# Nanobody variants against a bacterial four helix bundle protein

The target is a bacterial four helix bundle protein.

Target sequence: MAAASSQEIRPPQSEIQNSKLSPEAMKARTKQFALRIIRVVQALPERNRTADVIGRQLLRAGTSVGANYRAACRAKSRADFISKMGTVEEEADEVLYWMELLIESNLVKKEKLESLMAEGHEIVAIIVSSINTARHGPRKN

Starting nanobody, numbered sequentially along the chain: QLQLVESGGGLVQAGGSMRLSCAASRNTYYYLMGWHRQAPGKQRELVAKIIRRYTTYADSVKGRFTISRDNTKNTVYLQMNSLKVEDTAVYYCAAYNPAGGETYWGQGTQVTVSS

Modelled complex:
């Protein structure tokens, strides 16, 4: 086990962190995101049609983010990568929408989803930034 | 290279209001933007952050401060209401690019709340 992987990773200490994000780190991050989504769905009220319908949509979209990210990492070209990352963006944004509906329909308290919502928005930002970088990659002389 | 310039600080009476601005030298639409502050003798602490349209606040400022952004102006704002003497600090704007990992800081703007 590498010493760097055993470093204490604290929640943001009131500062924005300056760290690289590798594809492997992003795969792990999107997997943890999916697991958090699974736990939210498992905690939804039983015998509630609205919770059931929204929960199914949330579960599908939330687990698809990481799956599609992994597919994008195997892209065969720059154009293929951009296309596949567009799918990841769509799924991540859809997750945010379903969570908004859970909050605004009073099925889940906002406080319970606050950190997961923030994480979802960060994932979208990373994906979109990666797409922009791929579109405007270094020009060569 | 991204440059951030804070403005809007100064002297204000307790109970008053003030709005800070952070102008970015280019588009930061997909950056995690935030305000931090550092009071004399204390560690720098997060005050508020915004990623896209989602906002998060330190407990000490919830209900009194609001972070917002205007993407057409590449500017992030911190509206501070019901100011207290303990809000006195240098306020820093920060931008984190999650894809590249780089963080940029402004030079800071002083906010002084007098009783």
């Amino acid at each position: 086990m590498a010493a760097a992987s055993s470093q204490e990773i604290r929640p943001p200490q009131s500062e924005i962190q300056n760290s690289k994000l590798s594809p492997e780190a992003m795969k792990a991050r999107t997997k943890q995101f999916a697991l958090r989504i699974i736990r939210v769905v498992q905690a939804l009220p039983e015998r509630n049609r609205t919770a059931d319908v929204i929960g199914r949509q949330l579960l599908r979209a939330g687990t698809s983010v990481g799956a599609n990210y992994r597919a994008a990492c195997r892209a065969k070209s720059r154009a293929d990568f951009i296309s596949k990352m567009g799918t990841v963006e769509e799924e991540a944004d859809e997750v945010l929408y379903w969570m908004e509906l859970l909050i605004e329909s009073n099925l889940v308290k906002k406080e319970k989803l606050e950190s997961l919502m923030a994480e979802g928005h960060e994932i979208v930002a990373i994906i979109v930034s990666s797409i922009n970088t791929a579109r405007h990659g270094p020009r060569k002389n | 290279q991204l440059q951030l310039v804070e403005s809007g600080g100064g002297l204000v009476q307790a109970g008053g209001s003030m709005r800070l601005s952070c102008a970015a030298s280019r588009n930061t639409y997909y950056y995690l933007m935030g305000w931090h502050r550092q009071a004399p003798g204390k560690q720098r602490e997060l005050v508020a952050k915004i990623i896209r349209r989602y906002t998060t606040y330190a407990d000490s400022v919830k209900g009194r401060f609001t972070i917002s952004r205007d993407n057409t102006k590449n500017t992030v704002y911190l509206q501070m209401n019901s100011l207290k003497v303990e809000d006195t600090a240098v306020y820093y704007c920060a931008a984190y690019n999650p894809a590249g990992g780089e963080t940029y800081w402004g030079q800071g703007t002083q906010v002084t709340v007098s009783s």

All structures and outcomes are computed rather than measured, with each effect judged by comparing predicted interfaces.

Trial 1. Changing binder Tyr96 to Arg, in CDR3, is predicted to be strongly beneficial. The tyrosine rests against target Asn18, whereas the arginine forms a salt bridge with target Glu122. The binder shifts, its Pro98 gaining a backbone hydrogen bond to target Arg29 and contact with Glu122, while binder Ala99 reaches target Ile126. The charge pair probably helps seat the whole loop. This variant becomes the current lead.

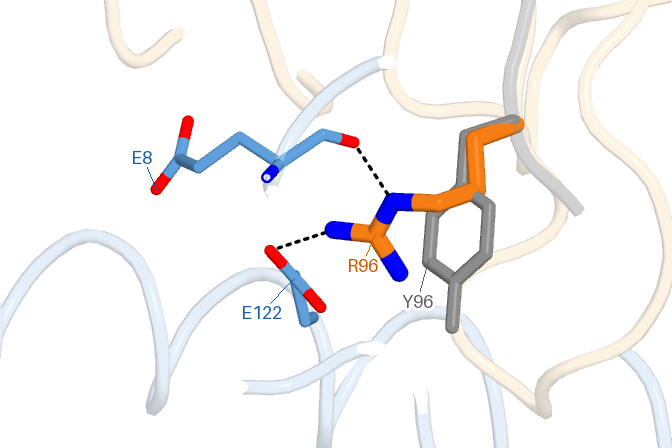
Tyr96 to Arg with target Glu8 and Glu122, the old binder overlaid on the new pose (old side chain gray, new orange, target residues blue). These views use one predicted model apiece and draw its polar contacts as dashes; only those that persist from model to model count as bonds in the text.

Trial 2. Together, binder Gly34 to Ala (CDR1), Arg52 to Lys (CDR2) and Glu102 to Leu (CDR3) are predicted to be strongly deleterious. In the current lead, Arg52 forms a salt bridge with target Asp93, hydrogen bonds to His121 and lies along Val124 and Ala125. Glu102 touches target Ile16, and Gly34 has no steady partner. The variant cannot be placed reliably. Lysine keeps the charge but has fewer hydrogen bond donors, though any of the three substitutions could be responsible.

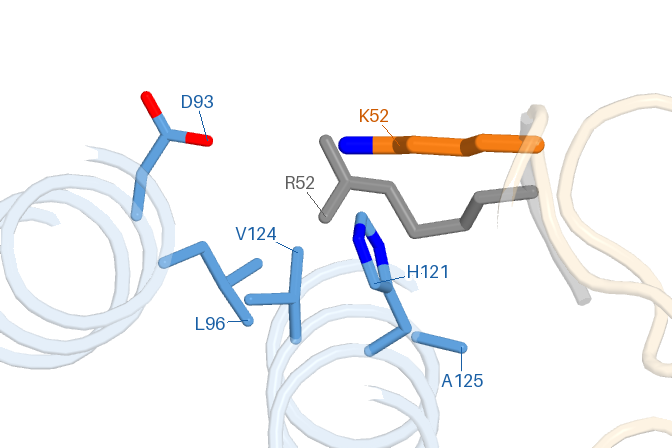
Arg52 to Lys, with target Asp93, His121, Val124 and Ala125.

Trial 3. Binder Leu32 to Val, in CDR1, is predicted to be beneficial. Leucine only grazes target Glu122, while valine settles against it as the pose adjusts. The shorter side chain may fit better beside the glutamate that pairs with binder Arg96. Val32 joins the current lead.

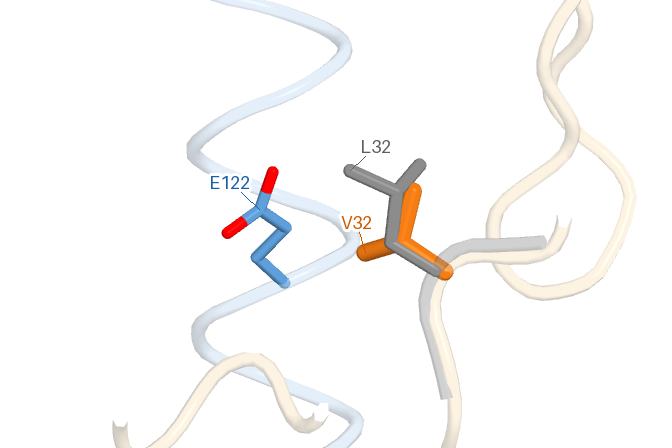
Leu32 to Val, beside target Glu122.

Trial 4. The CDR3 substitution Gly100 to Thr is predicted to be neutral. Either residue merely brushes Ser19 in a target loop, so the added side chain seems to have little to engage. The pose moves and binder Tyr30 loses its contact with target Ser129 and its hydrogen bond to Asn132, at no evident net cost. The current lead is unchanged.

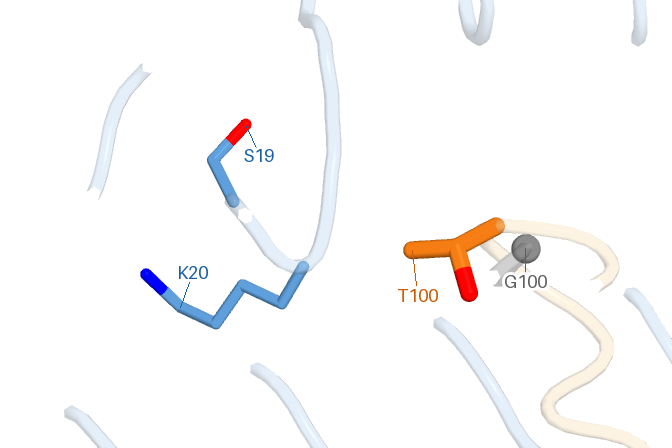
Gly100 to Thr, with target Ser19 and Lys20.

Trial 5. Reverting binder Arg96 to Tyr is predicted to be strongly deleterious. The uncharged ring hardly reaches target Glu122, and the salt bridge disappears. Binder Pro98 also loses its backbone hydrogen bond to target Arg29 and its packing against Glu122. This mirrors trial 1 and supports the idea that the charge pair positions CDR3. Arg96 stays.

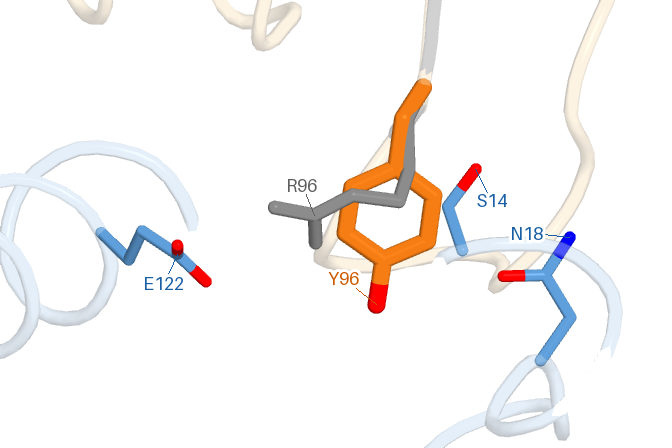
Arg96 to Tyr with target Ser14, Asn18 and Glu122, the old binder overlaid on the new pose.

Trial 6. In CDR2, Tyr54 to Phe is predicted to be neutral. Both rings lie against target Met117, Ala118 and His121, and phenylalanine also meets Glu114. The hydroxyl appears dispensable on this largely nonpolar patch of helix. The current lead is retained.

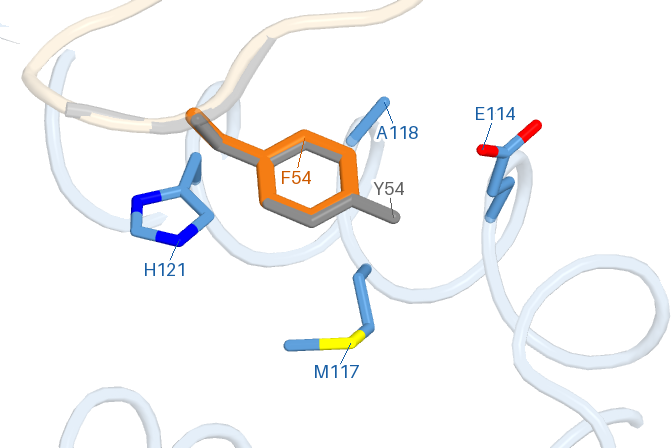
Tyr54 to Phe with target Glu114, Met117, Ala118 and His121, the old binder overlaid on the new pose.

Trial 7. Binder Arg52 to Asn is predicted to be deleterious. The short, neutral amide gives up the salt bridge to target Asp93, the hydrogen bond to His121 and the packing against Val124, leaving only a glancing contact with His121. Neighbouring binder Arg53 also loses its hold on target Glu100 and His121, which suggests that the disturbance spreads along CDR2. The substitution is dropped.

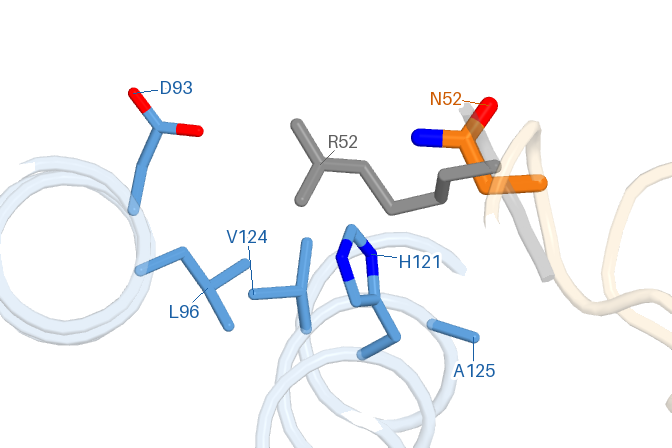
Arg52 to Asn, with target Asp93, His121 and Val124.

Trial 8. Combining Tyr30 to Leu and Val32 to Arg in CDR1 with Pro98 to Arg in CDR3 is predicted to be strongly deleterious. No dependable pose emerges. In the current lead, Tyr30 covers target Ala125, Val128 and Ser129, while Val32 and Pro98 both sit against target Glu122. Two long arginines may crowd that area despite their complementary charge, but the three effects cannot be separated. None is kept.

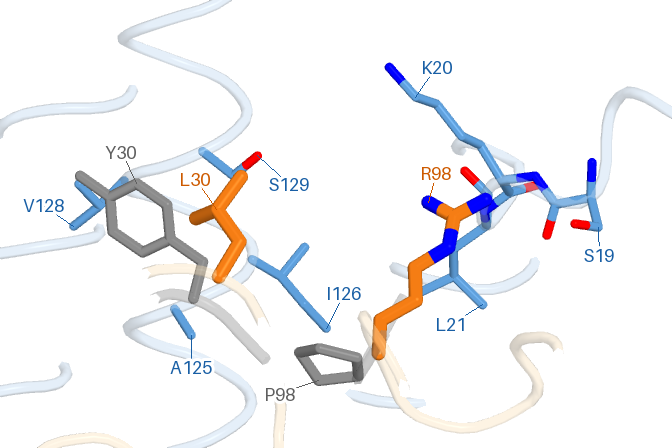
Tyr30 to Leu and Pro98 to Arg, overlaid on the earlier pose, with target Ala125, Ile126, Val128 and Ser129.

Trial 9. Changing Ile51 to Asn in CDR2 is predicted to be strongly deleterious. Isoleucine packs against target His121 and Glu122, between the sites used by binder Arg52 and Arg96. With asparagine, the binder's placement becomes uncertain. A polar amide is probably a poor replacement for hydrocarbon here, because burying it is costly without hydrogen bond partners. Ile51 stays.

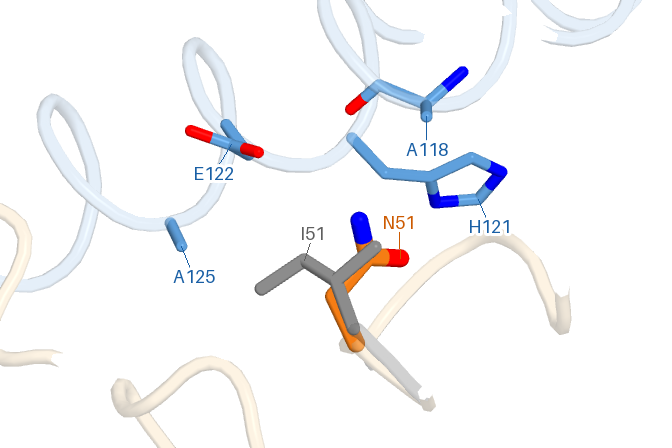
Ile51 to Asn, overlaid on the earlier pose, with target Ala118, His121, Glu122 and Ala125.

Trial 10. Binder Pro98 to Lys is predicted to be strongly deleterious. Proline contacts target Glu122 and Ile126, and its backbone hydrogen bonds to Arg29. As with the variant carrying arginine here in trial 8, no reliable complex is obtained. The compact ring may both stiffen CDR3 and fit a space unsuited to long, charged side chains. The current lead keeps proline.

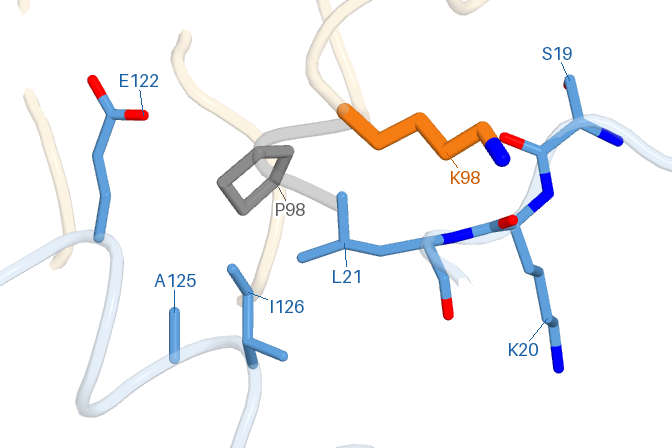
Pro98 to Lys, overlaid on the earlier pose, with target Leu21, Glu122 and Ile126.

Trial 11. The effect of binder Tyr54 to Leu is predicted to be neutral. Leucine covers the same target residues, Met117, Ala118 and His121, so nonpolar bulk seems sufficient without an aromatic ring. Binder Tyr30 again parts from target Ser129 and Asn132 with no clear penalty. Leucine is not carried forward.

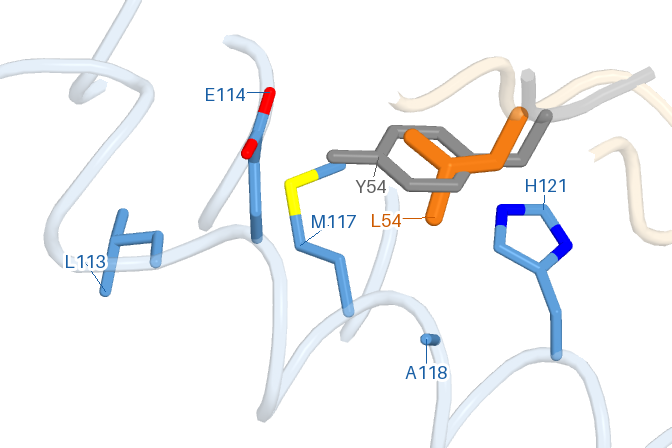
Tyr54 to Leu, with target Met117, Ala118 and His121.

Trial 12. Made together, binder Met33 to Val (CDR1), Tyr54 to Phe and Gly100 to Thr are predicted to be beneficial. Position 33 has no steady target contact before or after. Phe54 extends its packing to target Lys110 and Glu114, and Thr100 skims target Ser19 and Lys20. In the shifted pose, binder Tyr30 leaves target Ser129 and Asn132, and binder Ile51 leaves target Glu122. Since Phe54 and Thr100 are each neutral alone, the gain may reflect an indirect effect of Val33 or the combination itself. All three enter the current lead.

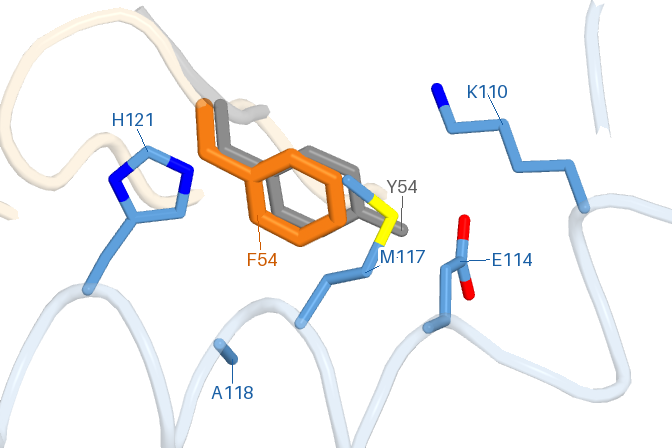
Tyr54 to Phe with target Lys110, Glu114, Met117, Ala118 and His121, the old binder overlaid on the new pose.

Trial 13. Gly101 to Ser, in CDR3, is predicted to be neutral. Glycine makes marginal contact with target Ser19, and serine has no consistent partner, suggesting a peripheral position. Binder Ala99 gains a hydrogen bond between its backbone and that of target Leu21, without an apparent net advantage. The current lead stands.

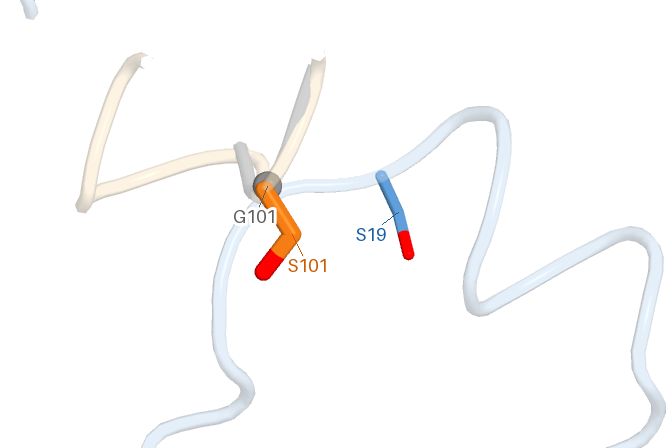
Gly101 to Ser, with target Ser19.

Trial 14. Binder Arg52 to Tyr is predicted to be strongly deleterious. The ring packs against target Leu96, His121 and Val124, but lacks arginine's salt bridge to Asp93 and hydrogen bond to His121. Binder Arg53 picks up Asp93 while leaving His121, and binder Phe54 loses target Lys110 and Glu114. Neither packing nor a neighbour's salt bridge seems to replace the polar contacts of Arg52, which is retained.

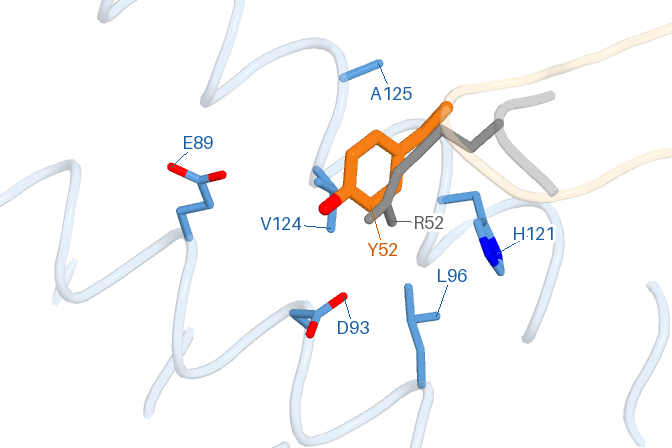
Arg52 to Tyr, with target Asp93, Leu96, His121 and Val124.

Trial 15. In CDR3, Ala99 to Ile is predicted to be deleterious. Both side chains touch target Ile126, so the contacts do not explain the result. The pose shifts, possibly to accommodate the larger, branched residue. Alanine stays.

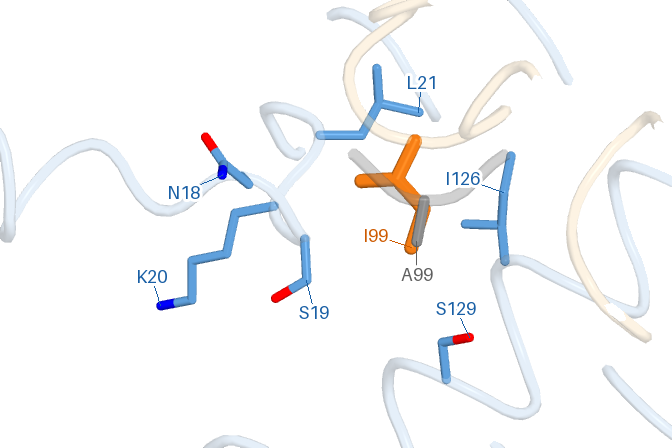
Ala99 to Ile, with target Leu21, Ile126 and Ser129.

Trial 16. The CDR2 combination of Ile51 to Val, Arg52 to Tyr and Arg53 to Phe is predicted to be strongly deleterious. All three original residues contact target His121, and the arginines pair with target Asp93 and Glu100, respectively. The variant has no trustworthy pose and is discarded. Removing both positive charges is a plausible cause, but Tyr52 alone is already very costly, so the roles of the other two substitutions remain unresolved.

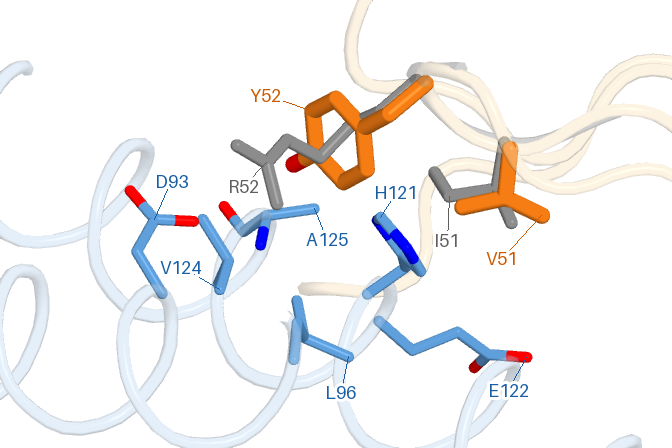
Arg52 to Tyr and Ile51 to Val, overlaid on the earlier pose, with target Asp93, His121, Glu122 and Val124.

Trial 17. Binder Tyr30 to Phe, together with Phe54 to Tyr and Thr56 to Asn in CDR2, is predicted to be deleterious. Phe30 preserves the packing against target Ala125 and Val128. Tyr54 trades packing against target Lys110 and Glu114 for a hydrogen bond to the Glu114 backbone, and Asn56 likewise hydrogen bonds to Glu114 where threonine packs. Binder framework Lys62 gains a salt bridge to that glutamate, and binder Pro98 a backbone hydrogen bond to target Arg29. These polar contacts may not repay the cost of displacing water, though no single substitution can be blamed. The set is dropped.

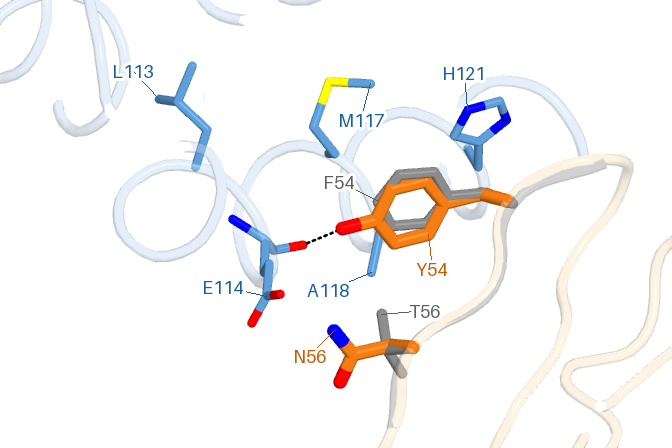
Phe54 to Tyr and Thr56 to Asn with target Glu114, Met117, Ala118 and His121, the old binder overlaid on the new pose.

Trial 18. As a group, binder Arg52 to Ser, Phe54 to Tyr and Gly101 to Asn are predicted to be deleterious. Serine loses target Asp93 and Val124 and scarcely reaches His121, which binder Arg53 also leaves. Tyr54 again exchanges some packing for a hydrogen bond to the backbone of target Glu114. Binder Asn101 and Ala99 gain backbone hydrogen bonds to target Gln17 and Leu21, respectively. Given trials 7 and 14, losing Arg52 is the likeliest cause, although it is not isolated here. The current lead is unchanged.

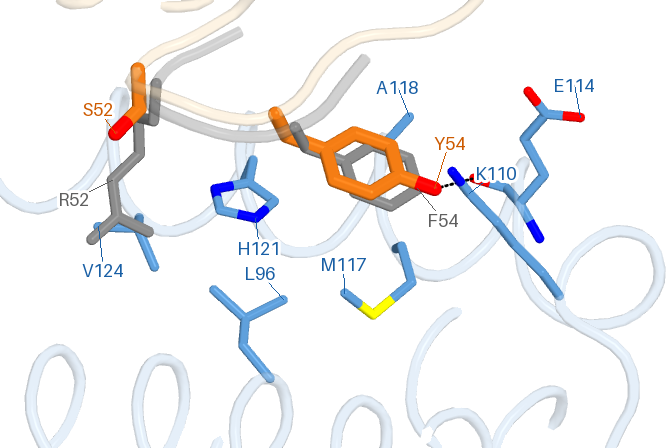
Phe54 to Tyr and Arg52 to Ser, with target Lys110, Glu114, Met117, His121 and Val124.

The best design overall is that of trial 12, predicted to be far better than the start. It carries Leu32 to Val, Met33 to Val, Tyr54 to Phe, Tyr96 to Arg and Gly100 to Thr, and its interface is modelled with confidence.

Final sequence: QLQLVESGGGLVQAGGSMRLSCAASRNTYYYVVGWHRQAPGKQRELVAKIIRRFTTYADSVKGRFTISRDNTKNTVYLQMNSLKVEDTAVYYCAARNPATGETYWGQGTQVTVSS

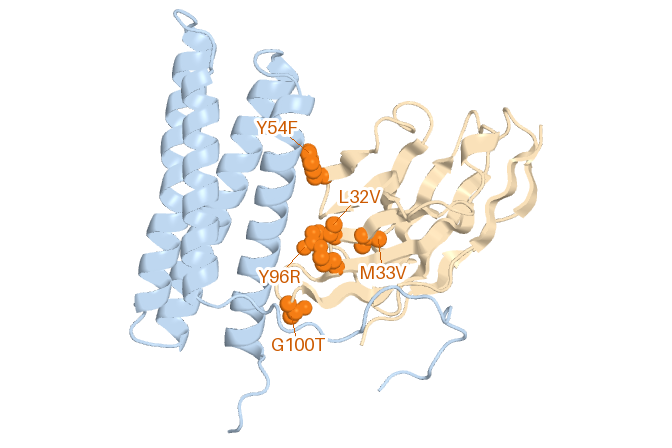
The final complex, with the target pale blue, the binder pale orange and side chains that differ from the start as orange spheres.

The predictions favor a binder that packs along the target helix around His121 and reaches nearby acidic residues with arginines. The best-supported pairs are binder Arg96 with target Glu122, and binder Arg52 with target Asp93 and His121. Binder Arg53 pairs with target Glu100 but is never varied alone. Around these charges, the favored binder residues are nonpolar and closely fitted: Val32, Ile51, Pro98 and a small Ala99. Position 54 accepts Tyr, Phe or Leu against target Met117 and Ala118, and binder Tyr30 covers target Ala125 and Val128. Single substitutions at binder positions 100 and 101 make little difference. The predictions disfavor giving up Arg52 or Arg96, a polar residue at 51, a long charged one at 98 and extra bulk at 99, and they do not reliably reward added hydrogen bonds at the edge of the interface.